Student: The target is a nucleotidyltransferase, or possibly one domain of it, with this sequence: MKEDLVFLEHIIESINAIESYMRSVTKETFFESVLVQDAVIRRIEIIGEATKKLSTELRDKYSYIQWRLIAGMRDVLIHEYFGVDLKLVFDTVTKKIPKLKEQIEEIIKAGQ

The starting design is a 72-residue minibinder: SALEEELSALKHEYLDAMDAIGMKLRRAVRRYGRDSPEARALRREYRRKERSYRREIRALRRAIREERRRAQ

This is the structural model for those sequences.
Amino acid sequence: MKEDLVFLEHIIESINAIESYMRSVTKETFFESVLVQDAVIRRIEIIGEATKKLSTELRDKYSYIQWRLIAGMRDVLIHEYFGVDLKLVFDTVTKKIPKLKEQIEEIIKAGQ
Amino acid sequence: SALEEELSALKHEYLDAMDAIGMKLRRAVRRYGRDSPEARALRREYRRKERSYRREIRALRRAIREERRRAQ
């Protein structure tokens, strides 16, 4: 649907922002920079919200993508009582987010 | 604390396990089709693991809250 493309583009924009924030950031410096941490967390929240707005039709067509996990990723990484799991955030953005980017780009390309 | 480290490790394991099933599911869909018995079995495994991990995470969160309450 046309609205799906808007949300897919929001996901890509947020991934690109995360990549920019993490450029030249080591694991050690990530844990010391509240600014980078907060910026990354905000983008993870945007990704989750955009994913929740994707149509059922799109999610069913690409059912091998972990839509439920992506939509709930904030709740795994961030908790009202326990705070932010910074080790898991770092691993997620360095190891998982690049794979998500490839998957979303594939969908956008196929829908053109 | 030891429970907090265990919770972080469990969340890490959860995300990795779900990614692994996702990769298997993508291959099964490509090879056998979206509605194949192979793909359906992997979707069932995904949902079972998701429920199991979320249950364990909730249990650890409860245990940590209790540990902190007793320490106060």

Which site does it cover?

Tutor: Its two helices lie across target helices and loops, where L69, V76, F82 and L88 offer nonpolar surface among charged residues such as R68, D85 and K96. All structures and binding changes here come from computed predictions of each variant's interface, not from measurements. Each round is compared with the reference, the best design so far.

Student: How would you classify L to V at position 15: affinity-enhancing, affinity-reducing or neutral?

Tutor: Neutral, by prediction. On the binder's first helix, L15 rests against target L69 and L88. Valine keeps L88 and trades L69 for target K96, while binder E50 gains packing against target R68. A smaller nonpolar side chain seems tolerable, but the start remains the reference.

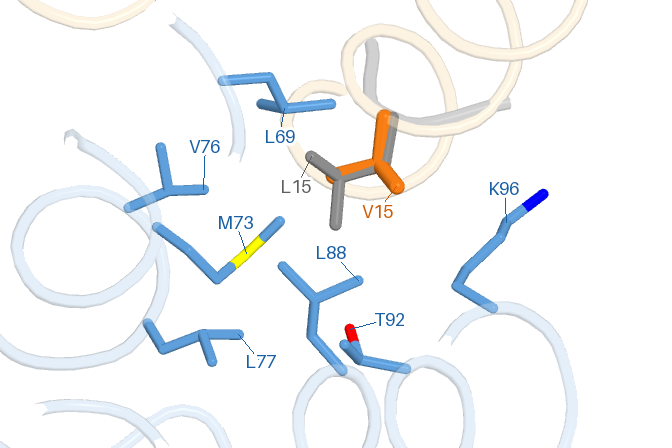
L to V at position 15, with the old side chain gray, the new one orange, and target residues including L69, L88 and K96 blue. Each close-up shows one of several predicted models, with close polar atoms joined by dashes; the description keeps to bonds found in a majority of the models.

Student: Would you expect I to F at position 64 to help the binder engage the target?

Tutor: No, it should hinder engagement severely, and it is dropped. I64, on the binder's second helix, sits against target F82. The variant cannot be placed reliably, so its contacts are unknown, but the ring may be too bulky for the space isoleucine fills.

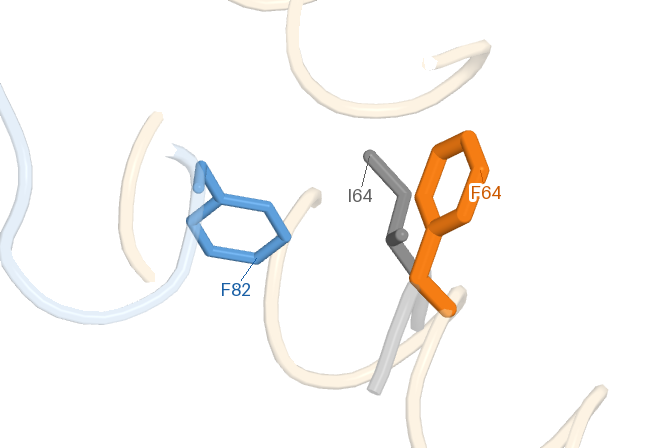
I to F at position 64 beside target F82, with the variant overlaid on the earlier design's pose.

Student: Does M to Y at position 23 weaken or strengthen the grip?

Tutor: Neither, the modelled grip is essentially unchanged, and the reference stays. M23, on the binder's first helix, only grazes target K99, and tyrosine finds no lasting partner. Apparently little is lost or gained.

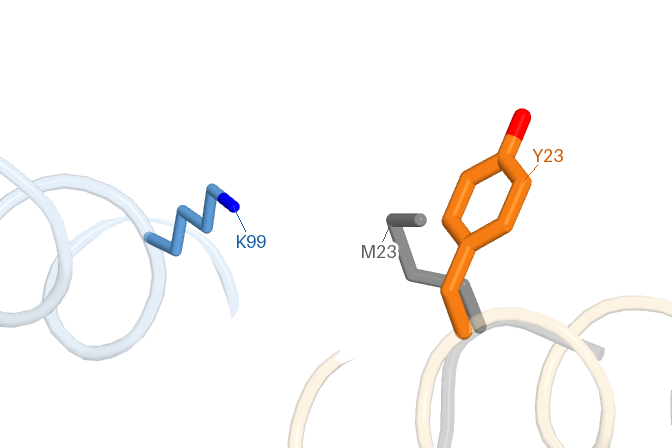
M to Y at position 23, shown with target K99.

Student: Do K to P at position 11 and R to K at position 61 together reduce binding?

Tutor: Yes, predicted binding falls sharply, so neither is kept. On the first helix, binder K11 lies against target V76, D85 and L88 and forms a salt bridge with D85. On the second, binder R61 meets target H79 and F82. The variant has no dependable pose. Proline is the natural suspect because it disrupts helical hydrogen bonding, but this round cannot separate the mutations.

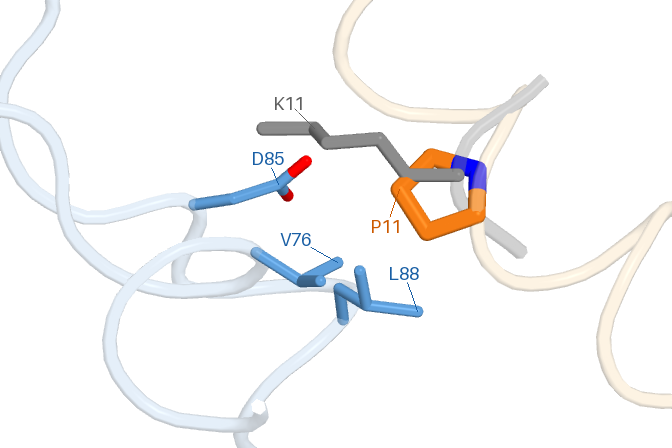
K to P at position 11 near target V76, D85 and L88, with the variant overlaid on the earlier design's pose.

Student: How would you class the effect of S to K at position 8 on affinity?

Tutor: Affinity-reducing in the prediction, so serine stays. Binder S8, early in the first helix, hydrogen-bonds to target D85. Lysine might seem a good partner for that acid, yet the variant's placement is uncertain. Perhaps a short hydroxyl suits the spacing better than a long, flexible amine.

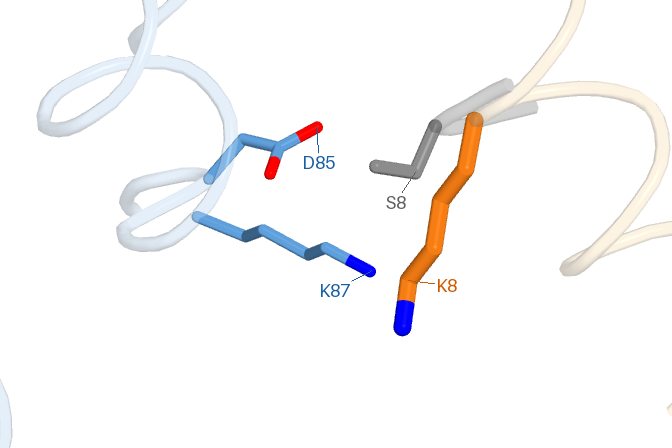
S to K at position 8, shown with target D85 and K87.

Student: Should E to D at position 50 help engagement?

Tutor: Yes, it should help, and this variant becomes the reference. Both acids form a salt bridge from the second helix to target R68. Elsewhere, binder R34 now meets target K61, binder R54 meets target R68, and binder R61 hydrogen-bonds to the backbone of target V76, while binder K11 stops packing against target D85. The shorter acid may let the binder settle differently while preserving the charge pair.

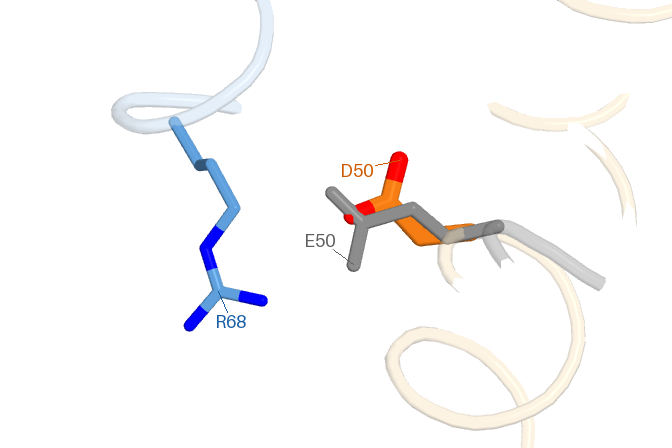
E to D at position 50, shown with target R68.

Student: Does combining K to N at position 11 with M to D at position 23 reduce binding?

Tutor: No, it increases predicted binding, and both mutations join the reference. Like the lysine, binder N11 touches target V76 and hydrogen-bonds to its backbone, but it gives up target L88 and adds a hydrogen bond to target H79. Binder D23 forms a salt bridge with target K99, which methionine hardly reached.

Binder E4, L7 and L15 also gain contact with target F82, H79 and V76, respectively. Binder R61 loses its V76 hydrogen bond and H79 packing, and binder R68 leaves target F82. The new charge pair is a plausible contributor, though neither mutation can take the credit alone.

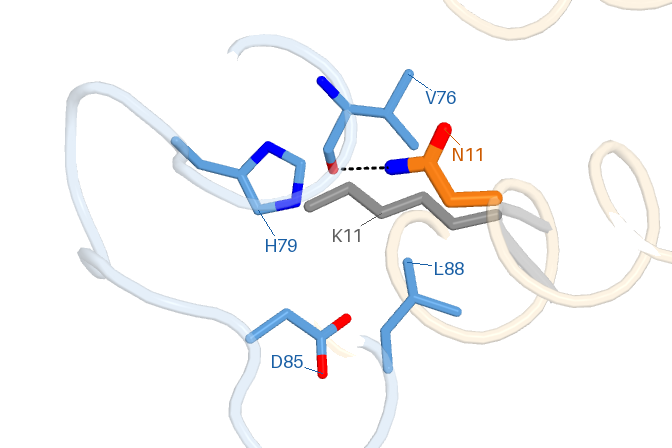
K to N at position 11, shown with target V76, H79, D85 and L88.

Student: Is the grip stronger or weaker with R to D at position 34?

Tutor: Neither, it is predicted to be much the same, so the reference stands. R34, in the binder's loop, leans on target K61. Aspartate makes no persistent contact despite its complementary charge, which suggests that this spot contributes little.

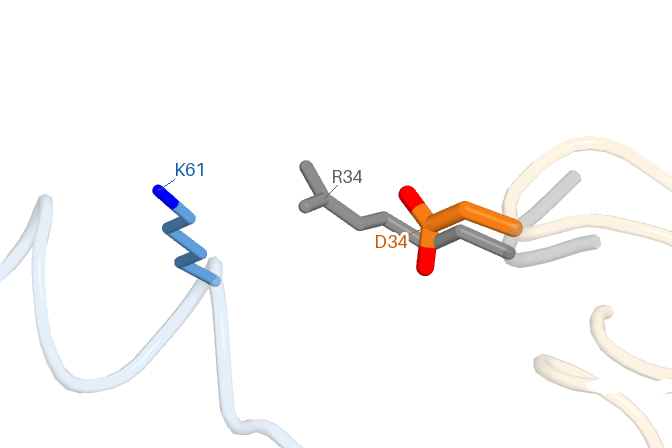
R to D at position 34, shown with target K61.

Student: Where does R to Q at position 65 fall: enhancing, reducing or neutral?

Tutor: It reduces computed affinity and is discarded. R65, on the binder's second helix, lies along target E80 and Y81, whereas glutamine holds on to neither. Arginine's reach and positive charge probably suit an acid next to an aromatic ring.

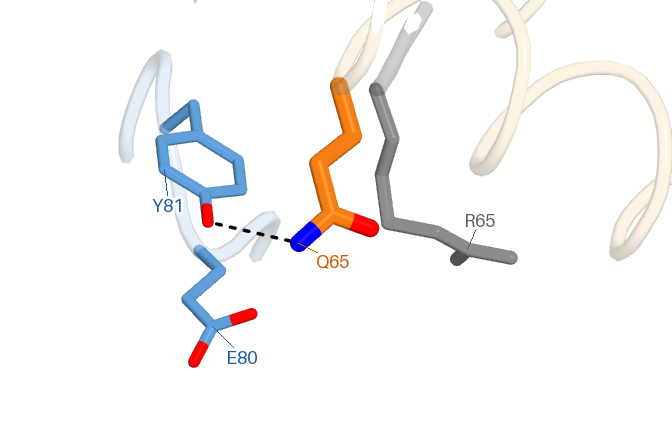
R to Q at position 65, shown with target E80 and Y81.

Student: Would you expect L to Y at position 15, with R to H at position 26, to help?

Tutor: No, the pair should hinder engagement greatly, and it is not kept. Binder L15 now nestles among target L69, M73, V76 and L88. Farther along that helix, R26 rests on target Y64 and forms a salt bridge with target E106. No trustworthy arrangement emerges for the variant. Tyrosine may crowd the nonpolar patch, and the shorter, mostly neutral histidine may lose the salt bridge. Either or both could be responsible.

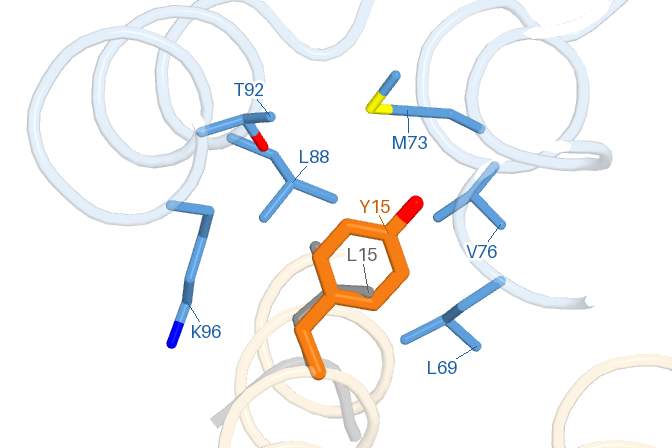
L to Y at position 15, with target residues including L69, M73, V76 and L88.

Student: Do E to N at position 4 and H to L at position 12 tighten or loosen the grip?

Tutor: Neither, the modelled grip is about the same, and the reference is unchanged. Both sit on the binder's first helix. Position 4 touches target F82 either way. Leucine at 12 keeps histidine's contact with target L88 but loses its hydrogen bond to target D91, which seems dispensable in this combination.

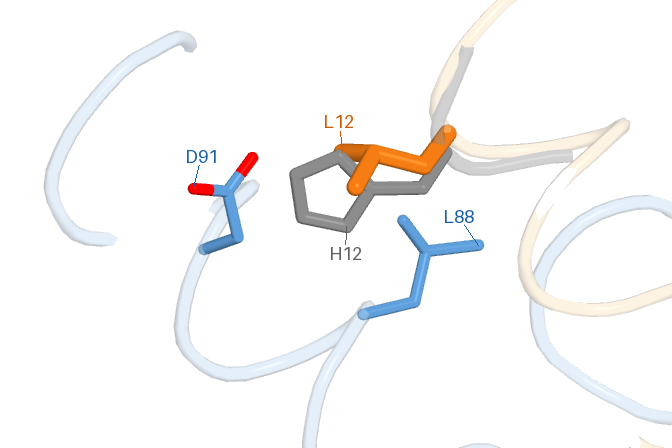
H to L at position 12, shown with target L88 and D91.

Student: Does Y to S at position 46 reduce binding?

Tutor: No, it increases predicted binding by a large margin, giving a new reference. Y46, on the binder's second helix, presses against target Q66. Serine hydrogen-bonds to that glutamine instead, and binder R43 gains packing against target S63. Removing the bulky ring may allow a closer fit while giving Q66 a well-placed polar partner.

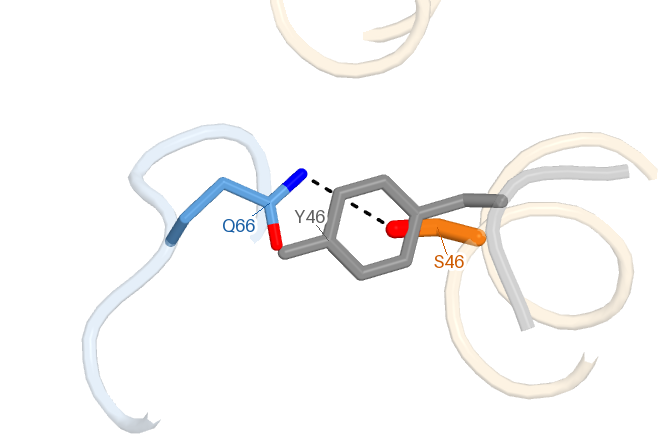
Y to S at position 46, shown with target Q66.

Student: How would you classify R to K at position 61 on its own?

Tutor: Neutral for predicted affinity, so arginine stays. Binder R61 now hydrogen-bonds to target H79 and the backbone of target D75, while lysine merely brushes both. The contacts do not explain why this costs so little. The result does point toward proline as the trouble in the earlier pair, although the reference has since changed.

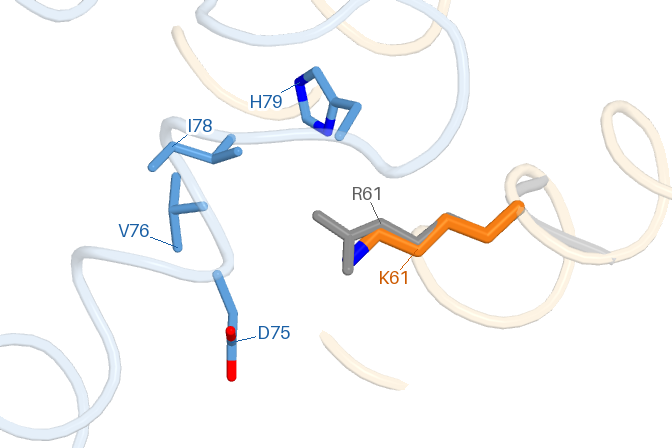
R to K at position 61, shown with target D75, V76, I78 and H79.

Student: Should N to A at position 11 help the binder engage?

Tutor: No, modelled engagement seems unaffected, and asparagine is retained. Binder N11 contacts target V76 and hydrogen-bonds to its backbone. Alanine only skims target V76, H79 and L88, while binder H12 picks up target K87. The asparagine's hydrogen bond therefore appears inessential here.

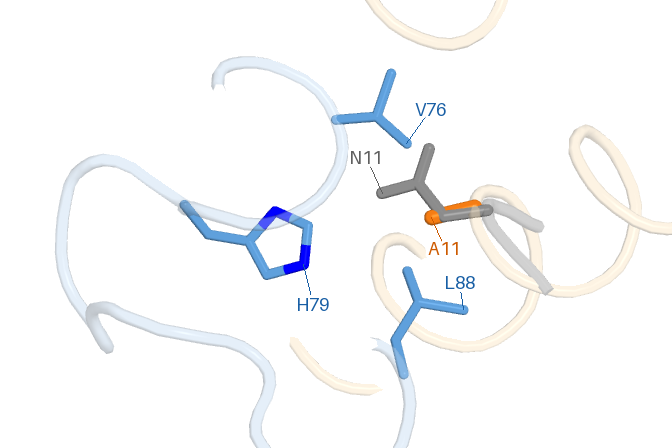
N to A at position 11, shown with target V76, H79 and L88.

Student: Does L to I at position 25 weaken or strengthen the hold?

Tutor: Neither, the expected hold is essentially unchanged, and leucine stays. Both side chains reach from the first helix to target Y64, and in the variant binder D19 also packs against target K99. Either branching pattern seems to suit the tyrosine ring.

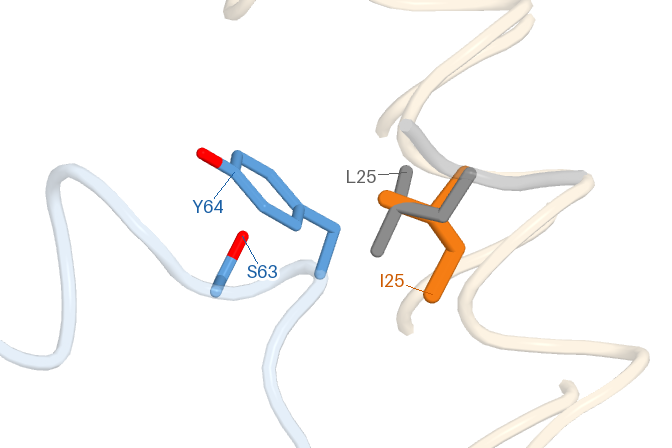
L to I at position 25, shown with target S63 and Y64.

Student: Does R to F at position 34 reduce binding?

Tutor: No, predicted binding holds, but the mutation is not carried forward. Phenylalanine keeps the loop's contact with target K61 and adds target D60, while binder R43 loses target S63. Basic, acidic and aromatic residues fare alike at 34, so the position looks permissive.

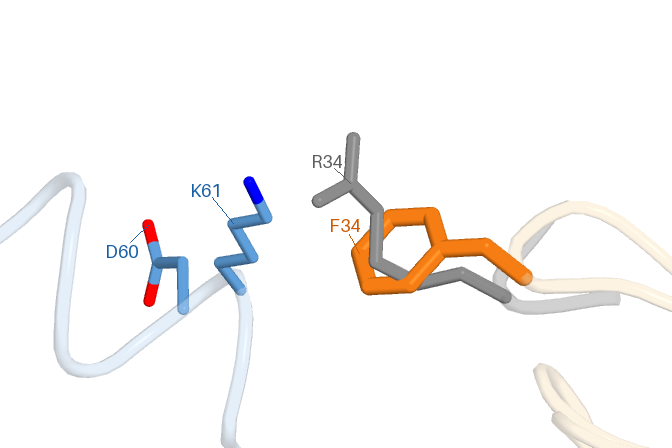
R to F at position 34, shown with target D60 and K61.

Student: Which design ranks best overall?

Tutor: The one combining E to D at position 50, K to N at position 11, M to D at position 23 and Y to S at position 46. It is predicted to bind far better than the start, with a confidently modelled interface. Its sequence is: SALEEELSALNHEYLDAMDAIGDKLRRAVRRYGRDSPEARALRRESRRKDRSYRREIRALRRAIREERRRAQ

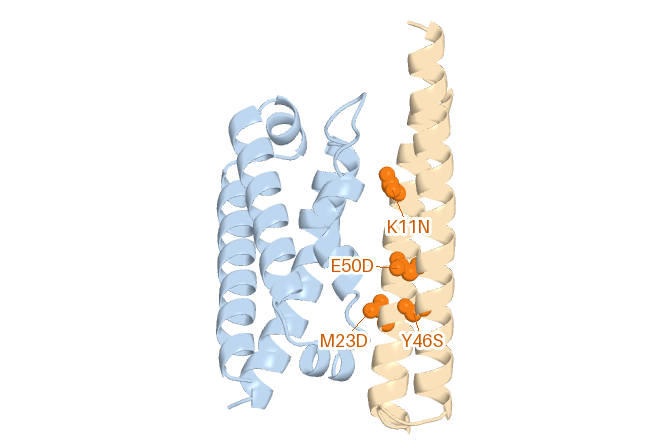
The whole final complex, with the target pale blue, the binder pale orange, and side chains that differ from the start as orange spheres.

Student: What does this target want from a binder?

Tutor: The predictions favor a moderately sized aliphatic residue at binder position 15, facing the target's patch of L69, M73, V76 and L88, and leucine or isoleucine at 25 against target Y64. They also favor short polar side chains: serine at 46 for target Q66, aspartate at 50 for target R68, and serine at 8 for target D85.

Complementary charges surround these contacts. Arginine at 65 is preferred to glutamine beside target E80 and Y81. The best model also pairs binder D16, D19 and D23 with the target's K96 and K99 region, and binder R26 with target E106, though their separate contributions are unresolved. Binder position 34 is permissive, 61 accepts lysine, and 11 accepts alanine.

The predictions argue against phenylalanine at 64, lysine at 8 and tyrosine at 46. Proline at 11, tyrosine at 15 and histidine at 26 are also best avoided, with the caution that each appears only alongside another mutation.